The binder, an antibody Fv, covered a surface where helices, strands and loops came together on its target, a DUF1636 domain-containing protein from Alphaproteobacteria. Structures and effects on binding alike were computed, reflecting how a predictive model judged each interface rather than any measurement.

Target sequence: MTAACMQGCTRSVALSVRAPGKMAYLFGETGIADVVDIVTFIEMYSASPDGDLADARPLGQLRFKAIARIPA

Starting heavy and light chains: VH: QVQLQQSGAELVRPGTSVKVSCKASGYSIDEYQHQWIKQRPGQGLEWIGVIIQLMRLEDYNANFKGKATLTADKSSSIVYMQLSSLTSDDSAVYFCARPAYLNASFLQYWGQGTTLTVSS VL: DVVMTQTPLSLPVSLGDQASISCSSSQSLAYDKDNNRLHWYLQKPGQSPKLLIYKASNLASGVPDRFSGSGSGTYFTLKISRVEAEDLGVYFCSQSLRYPLTFGGGTKLEIK

Here is the predicted structure of the unmutated complex.
Amino acid sequence: MTAACMQGCTRSVALSVRAPGKMAYLFGETGIADVVDIVTFIEMYSASPDGDLADARPLGQLRFKAIARIPA
Amino acid sequence: QVQLQQSGAELVRPGTSVKVSCKASGYSIDEYQHQWIKQRPGQGLEWIGVIIQLMRLEDYNANFKGKATLTADKSSSIVYMQLSSLTSDDSAVYFCARPAYLNASFLQYWGQGTTLTVSS
Amino acid sequence: DVVMTQTPLSLPVSLGDQASISCSSSQSLAYDKDNNRLHWYLQKPGQSPKLLIYKASNLASGVPDRFSGSGSGTYFTLKISRVEAEDLGVYFCSQSLRYPLTFGGGTKLEIK
Repeated sequence: MTAACMQGCTRSVALSVRAPGKMAYLFGETGIADVVDIVTFIEMYSASPDGDLADARPLGQLRFKAIARIPA
Repeated sequence: QVQLQQSGAELVRPGTSVKVSCKASGYSIDEYQHQWIKQRPGQGLEWIGVIIQLMRLEDYNANFKGKATLTADKSSSIVYMQLSSLTSDDSAVYFCARPAYLNASFLQYWGQGTTLTVSS
Repeated sequence: DVVMTQTPLSLPVSLGDQASISCSSSQSLAYDKDNNRLHWYLQKPGQSPKLLIYKASNLASGVPDRFSGSGSGTYFTLKISRVEAEDLGVYFCSQSLRYPLTFGGGTKLEIK
């Protein structure tokens, strides 16, 4: 599983999360205020066999920042 | 070119429901979140909620839970807001809006507004 | 919820005057050092709101440079260097740091 900040996590930038055989996610306008919710996402994503998160409500404010879901 | 065209003014009775449409052109409604904002006459703006097709998510201001329901129809390129159990407090202009880019939370594109009048 | 407070509620001006509108928030809107999630809209009579300034100080496309935004944290200012007739209407600040999105109560810019 790979999670990457495309312009740095301390700035308002995009965050990409992917793993082999799993749905990939792209979040925009993320930064340090989102760190707790990003950890929650990574835990849920790691536990998901196909990476597809059916319920985004646990992601708090991060749930409003998704910009792409890319099938495996 | 991005455009949001809302349905026309509605005059309805208390206790009924209304469904306001927001037709999008120039993009796919799956690509962006869509916001809904209420404005009573001579008053400020109040956020109703958002529909995020990408995340299969609809979320609402606590003041509108149970009042507003947001849906979308990709084939017609329309986002809908249904208001239920209407009262005079629901009389307002309602706007749909979309961010400038994907998940930006500042709203660049606005519908022209739909005036709802609830009268007995 | 983040409470937004605008002052003044009404701002009478003569054309050509400088105008200044303030917005404060119940909590810091600083996302990081240079990214304050505070935005300004203008609503002209009978129209929908139009984005003027995003992230405190960035002019939206097509907005004249007589508009400027400044501030950080909990206090923000919109300035118009020389008011023109097309600038009349109601100005709203808005925060997008946390949902629900919230708006200031508005400032009506009007002729004396």

Numbering ran sequentially along each chain, not by an antibody convention. Binder residues are marked heavy or light, and each candidate was made from the best design so far, the incumbent.

## Heavy 31, 54 and 57

The first candidate combined heavy E31->K in CDR-H1 with heavy L54->I and L57->D in CDR-H2. The starting design could not be placed reliably on the target, so the old residues had no assignable partners. With these mutations, the candidate was predicted to outperform it and became the incumbent.

Heavy I54 lay along target A66, I67 and A68 and hydrogen-bonded through its backbone to target R69. Heavy D57 formed a salt bridge with target R63, while heavy K31 found no lasting partner. Nonpolar contact along a strand and a complementary charge plausibly settled the pose, although their contributions could not be separated.

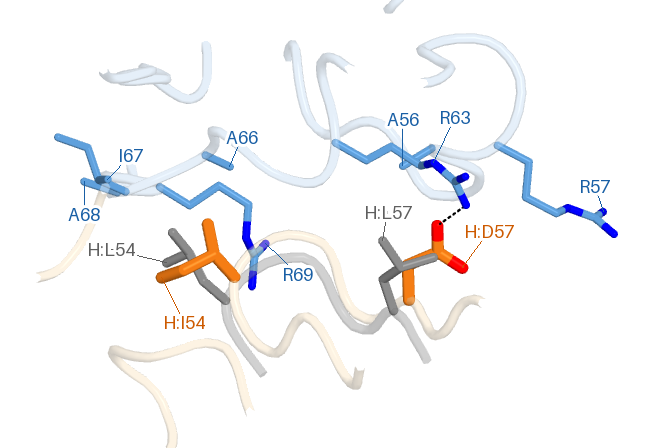
Heavy L54->I and L57->D are shown near target R63 and A66 to R69, with old side chains gray, new ones orange and target residues blue. These views use one predicted model apiece and draw its polar contacts as dashes; the text follows the consensus of the predictions, so the two can differ.

## Heavy 103 and light 37

Next came heavy N103->A in CDR-H3 and light R37->Y in CDR-L1. The asparagine had rested against target G28 and I67; the arginine had paired with target E29 but sat near the like charge of target K65. The mutant looked like an improvement in the prediction, and both mutations were kept.

Heavy A103 retained the old contacts and added target K65, while light Y37 hydrogen-bonded to target E29. Nearby, light Y31 exchanged target E29 for A33. The tyrosine at light 37 may have satisfied the glutamate without repelling the lysine, and the alanine may have fitted more easily.

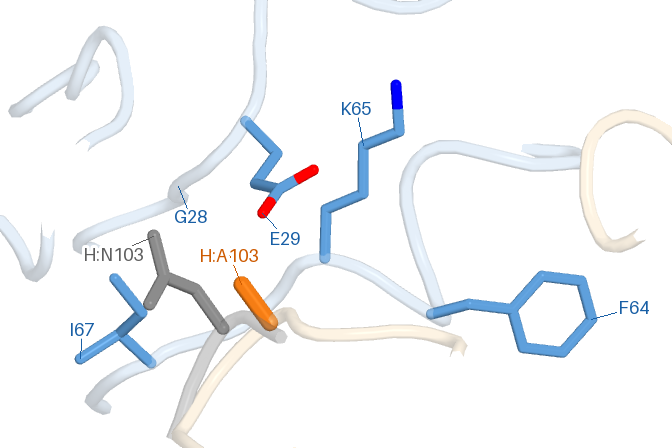
Heavy N103->A is shown with target G28, K65 and I67.

## Heavy 52 and 101

Heavy I52->K replaced a CDR-H2 residue that leaned on target R63 and F64, and heavy Y101->L removed a CDR-H3 hydrogen bond to target E29. Together they were predicted to hinder binding severely, and the incumbent stayed.

The pose shifted. Heavy K52 still touched target F64 and hydrogen-bonded to the backbone of target F64 and A66, while heavy L101 lost steady contact. Those bonds may not have repaid the cost of burying a charge beside an aromatic ring.

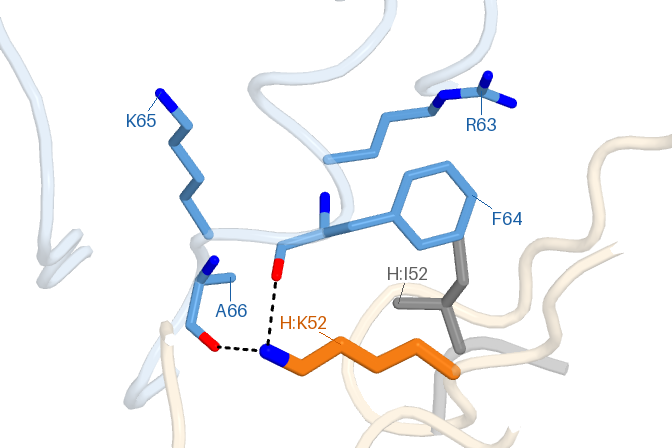
Heavy I52->K is shown with target R63, F64 and A66.

## Light 33

Light K33->H altered a CDR-L1 residue that had no persistent contact with the target. The candidate was expected to match the incumbent and did not replace it.

The histidine was equally unengaged, which probably explained the indifference. Light Y31 gained hydrogen bonds to the backbone of target E29 and T30, without evident benefit.

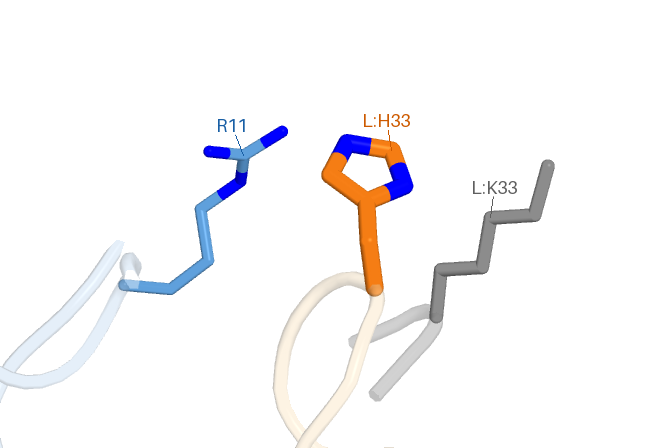
Light K33->H is shown with target R11.

## Heavy 102 and 103, light 98

This candidate carried heavy L102->W, heavy A103->R and light R98->T. The leucine had touched target I67, the alanine target G28, K65 and I67, and the CDR-L3 arginine had only grazed target Q61. In the model, the mutant was a large step backward and was discarded.

No reliable pose emerged, so contacts could not explain the result. Two bulkier side chains might have crowded CDR-H3, with one bringing positive charge toward target K65.

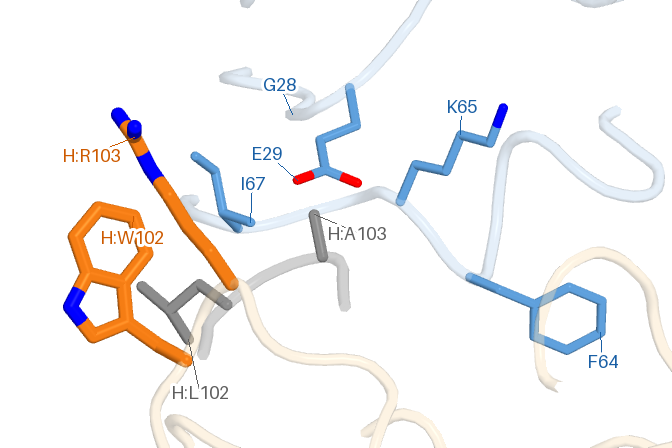
Heavy L102->W and A103->R are shown with target G28, K65 and I67.

## Heavy 54 and 59

Heavy I54->L was paired with heavy D59->R in CDR-H2. The isoleucine had followed the target from A66 to R69; the aspartate had contacted target R63 and F64, forming a salt bridge with the former. The pair was predicted to weaken binding greatly and was dropped.

Heavy L54 preserved the strand contacts and backbone hydrogen bond. Heavy R59 still touched target F64 but now placed its positive charge near target R63. This change from attraction to repulsion was the likelier cause.

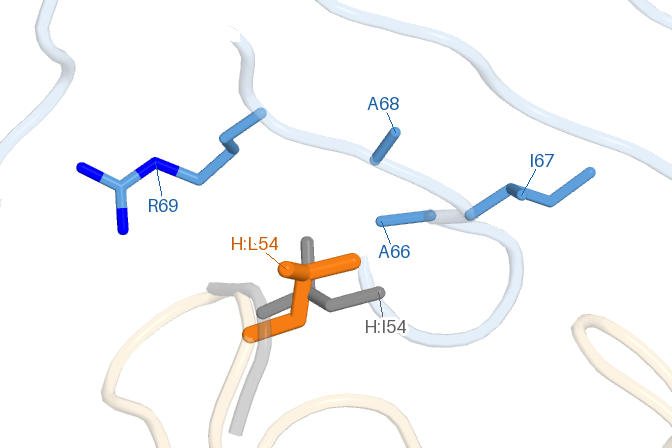
Heavy I54->L is shown with target A66, I67, A68 and R69.

## Heavy 57 and 101

Heavy D57->S and Y101->L changed the residues that had formed a salt bridge with target R63 and a hydrogen bond with target E29, respectively. The candidate was computed to bind about as well as the incumbent, which remained.

Heavy S57 hydrogen-bonded to target R63, and heavy L101 again made no stable contact. The tyrosine's bond thus appeared dispensable, pointing to heavy I52->K as the main liability in the earlier pairing.

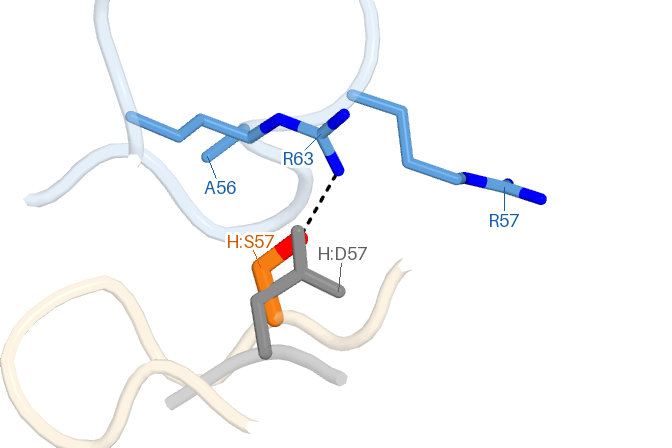
Heavy D57->S is shown with target A56, R57 and R63.

## Heavy 57

Heavy D57->G removed the side chain that paired with target R63. By prediction, the mutation was a wash, and the aspartate was retained.

Glycine had no lasting contact with the target. The salt bridge evidently contributed little, perhaps because heavy D59 already offered the same arginine a counter-charge.

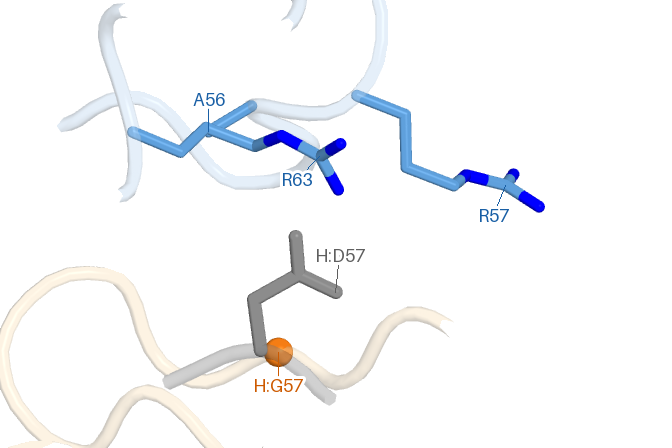
Heavy D57->G is shown with target A56, R57 and R63.

## Heavy 103 and light 99

Heavy A103->Y enlarged the residue beside target G28, K65 and I67, while light Y99->E replaced a CDR-L3 ring resting on target F64. For this binder, the combination was predicted to hinder binding, and it was set aside.

Heavy Y103 additionally reached target E29, and light E99 formed a salt bridge with target R63 while still touching F64. However, heavy Y101 lost its bond to target E29, heavy D59 left target F64, and heavy D57 approached the like-charged target D55. Crowding at heavy 103 or poorer nonpolar cover for target F64 could have outweighed the gains.

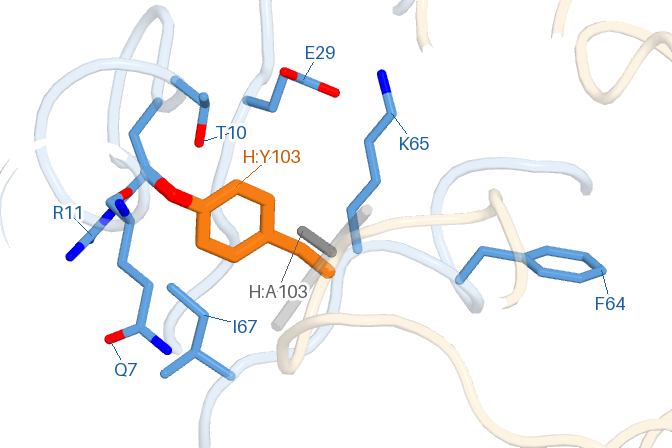
Heavy A103->Y is shown with target E29, K65 and I67.

## Heavy 33

Heavy Q33->L changed a CDR-H1 glutamine that hydrogen-bonded to the backbone of target F64. The candidate was predicted to surpass the incumbent and took its place.

The leucine nestled against target F64. Light Y31 gained a hydrogen bond to the backbone of target E29, while heavy A103 lost touch with target K65 and I67. As the only mutation, the leucine could take the credit, probably because the phenylalanine was better served by a hydrophobic neighbor.

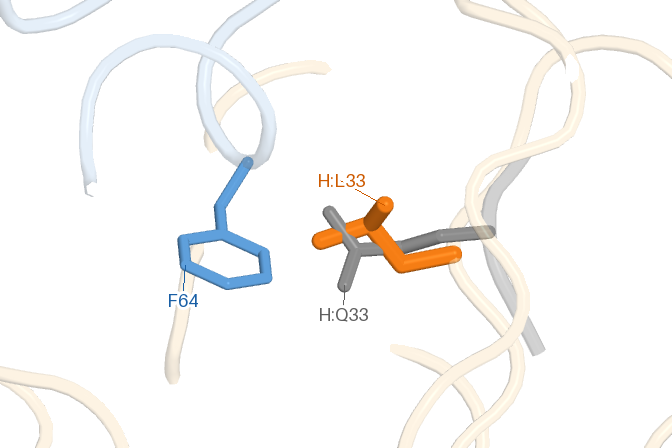
Heavy Q33->L is shown with target F64.

## Heavy 102

Heavy L102->P replaced the CDR-H3 leucine lying against target I67. The modelled binding was essentially unchanged, so the leucine stayed.

Proline kept that contact, and heavy A103 regained its own with target I67. A modest nonpolar side chain apparently sufficed here.

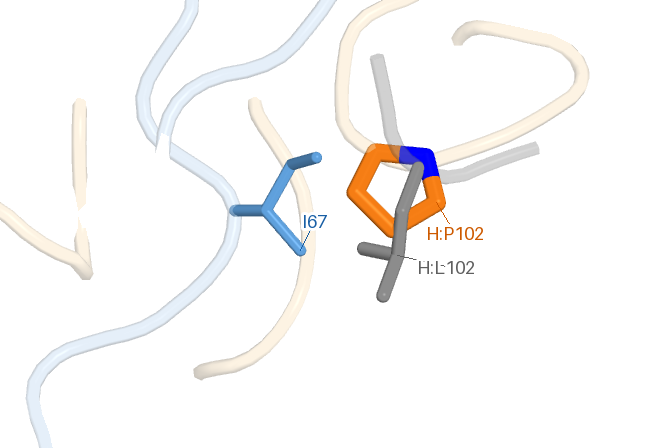
Heavy L102->P is shown with target I67.

## Heavy 55 and 59

Heavy M55->W and D59->F both lay in CDR-H2. The methionine had touched target Y25, A56 and A66; the aspartate had contacted target F64 and formed a salt bridge with R63. The pair was predicted to help binding and was carried forward.

Heavy W55 kept the methionine's partners, extended to target F27, L53, L59 and R63, and hydrogen-bonded to the backbone of that arginine. Heavy F59 gave up the salt bridge and lay against target F64. Either a better-filled hydrophobic pocket or the aromatic pairing could have explained the gain.

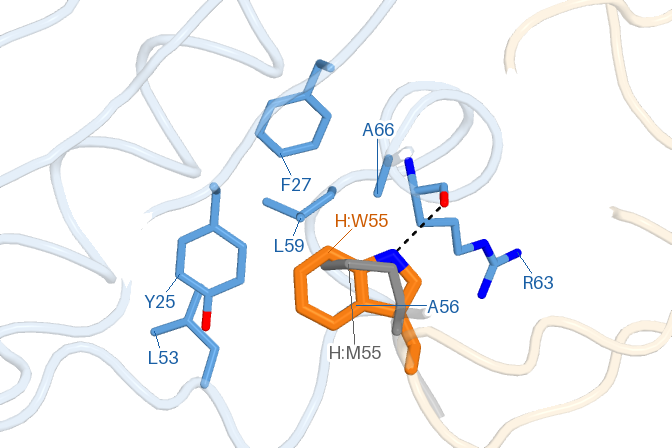
Heavy M55->W is shown with target Y25, F27, L53, A56, L59, R63 and A66.

## Heavy 53, 55 and 106

Heavy Q53->P and F106->Y, at positions without steady target contacts, accompanied heavy W55->M, which reversed the mutation in the pocket around target Y25 and F27. The candidate was expected to equal the incumbent and was not adopted.

Heavy P53 and Y106 remained unengaged. Heavy M55 reached most of the pocket, missing target L53 and the backbone hydrogen bond, while heavy D57 paired with target R63. Tryptophan therefore seemed optional, hinting that heavy F59 had supplied much of the preceding gain.

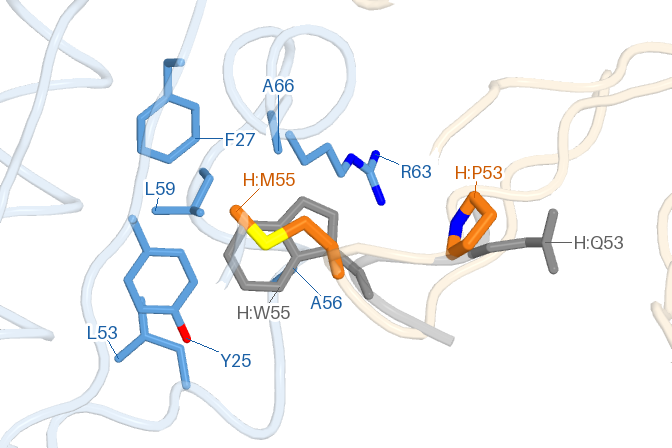
Heavy W55->M and Q53->P are shown with target Y25, F27, A56, L59, R63 and A66.

## Heavy 59 and light 33

Heavy F59->D exchanged the ring against target F64 for the original aspartate, and light K33->H again altered a residue clear of the target. The mutant looked like a step backward in the prediction, leaving the incumbent in place.

Heavy D59 still touched target F64, and both it and heavy D57 formed salt bridges with target R63. Light H33 stayed unengaged. Since that histidine had been neutral alone, losing the phenylalanine was the probable cause: aromatic contact seemed worth more here than charge pairing.

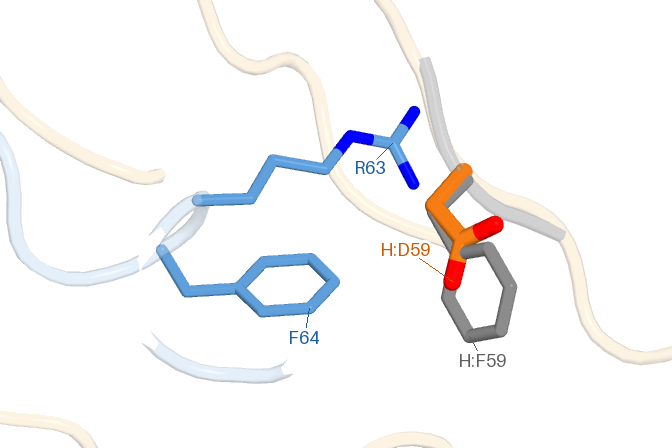
Heavy F59->D is shown with target R63 and F64.

## Heavy 52, light 55 and 98

This candidate combined heavy I52->E, light K55->R and light R98->N. The isoleucine had pressed against target F64, the CDR-L2 lysine had formed a salt bridge with target E29, and the arginine had contacted target Q61. The mutations were predicted to impair binding severely and were rejected.

The model found no dependable pose, leaving no contacts to interpret. A charge at heavy 52 was a plausible culprit, as with lysine earlier, but the light-chain mutations could not be excluded.

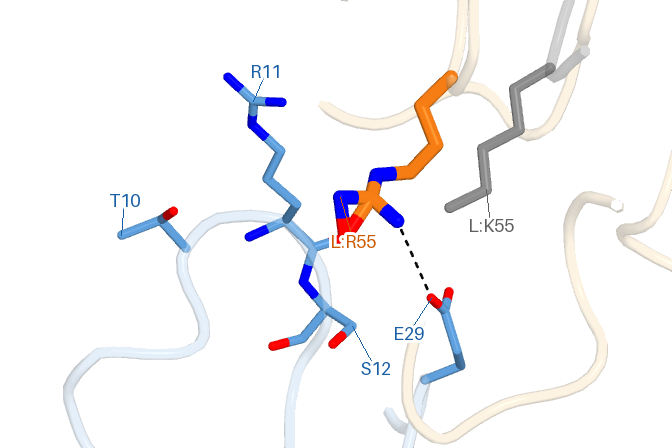
Light K55->R is shown with target R11 and E29.

## What the predictions favored

The best design combined heavy E31->K, Q33->L, L54->I, M55->W, L57->D, D59->F and N103->A with light R37->Y. It was predicted to bind far better than the start, although its interface was modelled with only moderate confidence.

Final heavy and light chains: VH: QVQLQQSGAELVRPGTSVKVSCKASGYSIDKYLHQWIKQRPGQGLEWIGVIIQIWRDEFYNANFKGKATLTADKSSSIVYMQLSSLTSDDSAVYFCARPAYLAASFLQYWGQGTTLTVSS VL: DVVMTQTPLSLPVSLGDQASISCSSSQSLAYDKDNNYLHWYLQKPGQSPKLLIYKASNLASGVPDRFSGSGSGTYFTLKISRVEAEDLGVYFCSQSLRYPLTFGGGTKLEIK

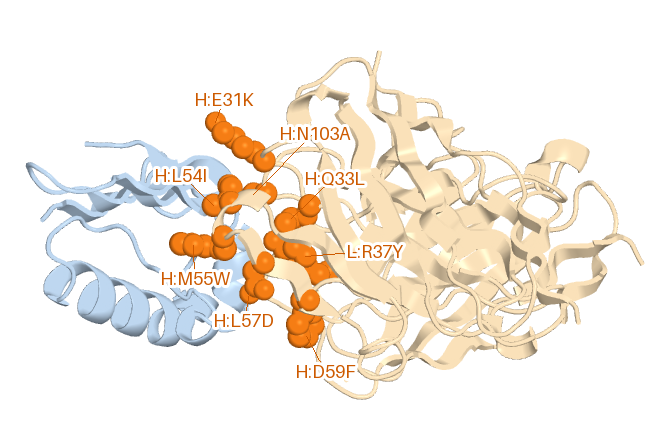
The final complex is shown with the target pale blue, the binder pale orange and side chains differing from the start as orange spheres.

Above all, the predictions favored hydrophobic side chains around target F64, supplied by heavy L33, V50, I52 and F59 and light Y99. They accepted tryptophan or methionine at heavy 55, in the pocket by target Y25 and F27. Heavy I54 followed the target strand and bonded through its backbone to target R69, while leucine or proline at heavy 102 covered target I67, and a small residue suited heavy 103.

The polar side of the interface called for hydrogen-bond donors: light Y37, light K55 and the apparently replaceable heavy Y101 met target E29, and light Y31 met target D34. Salt bridges to target R63 were dispensable. The predictions argued against charge at heavy 52, aspartate or especially arginine in place of heavy F59, and bulk at heavy 103, although each of these warnings came from candidates with several mutations.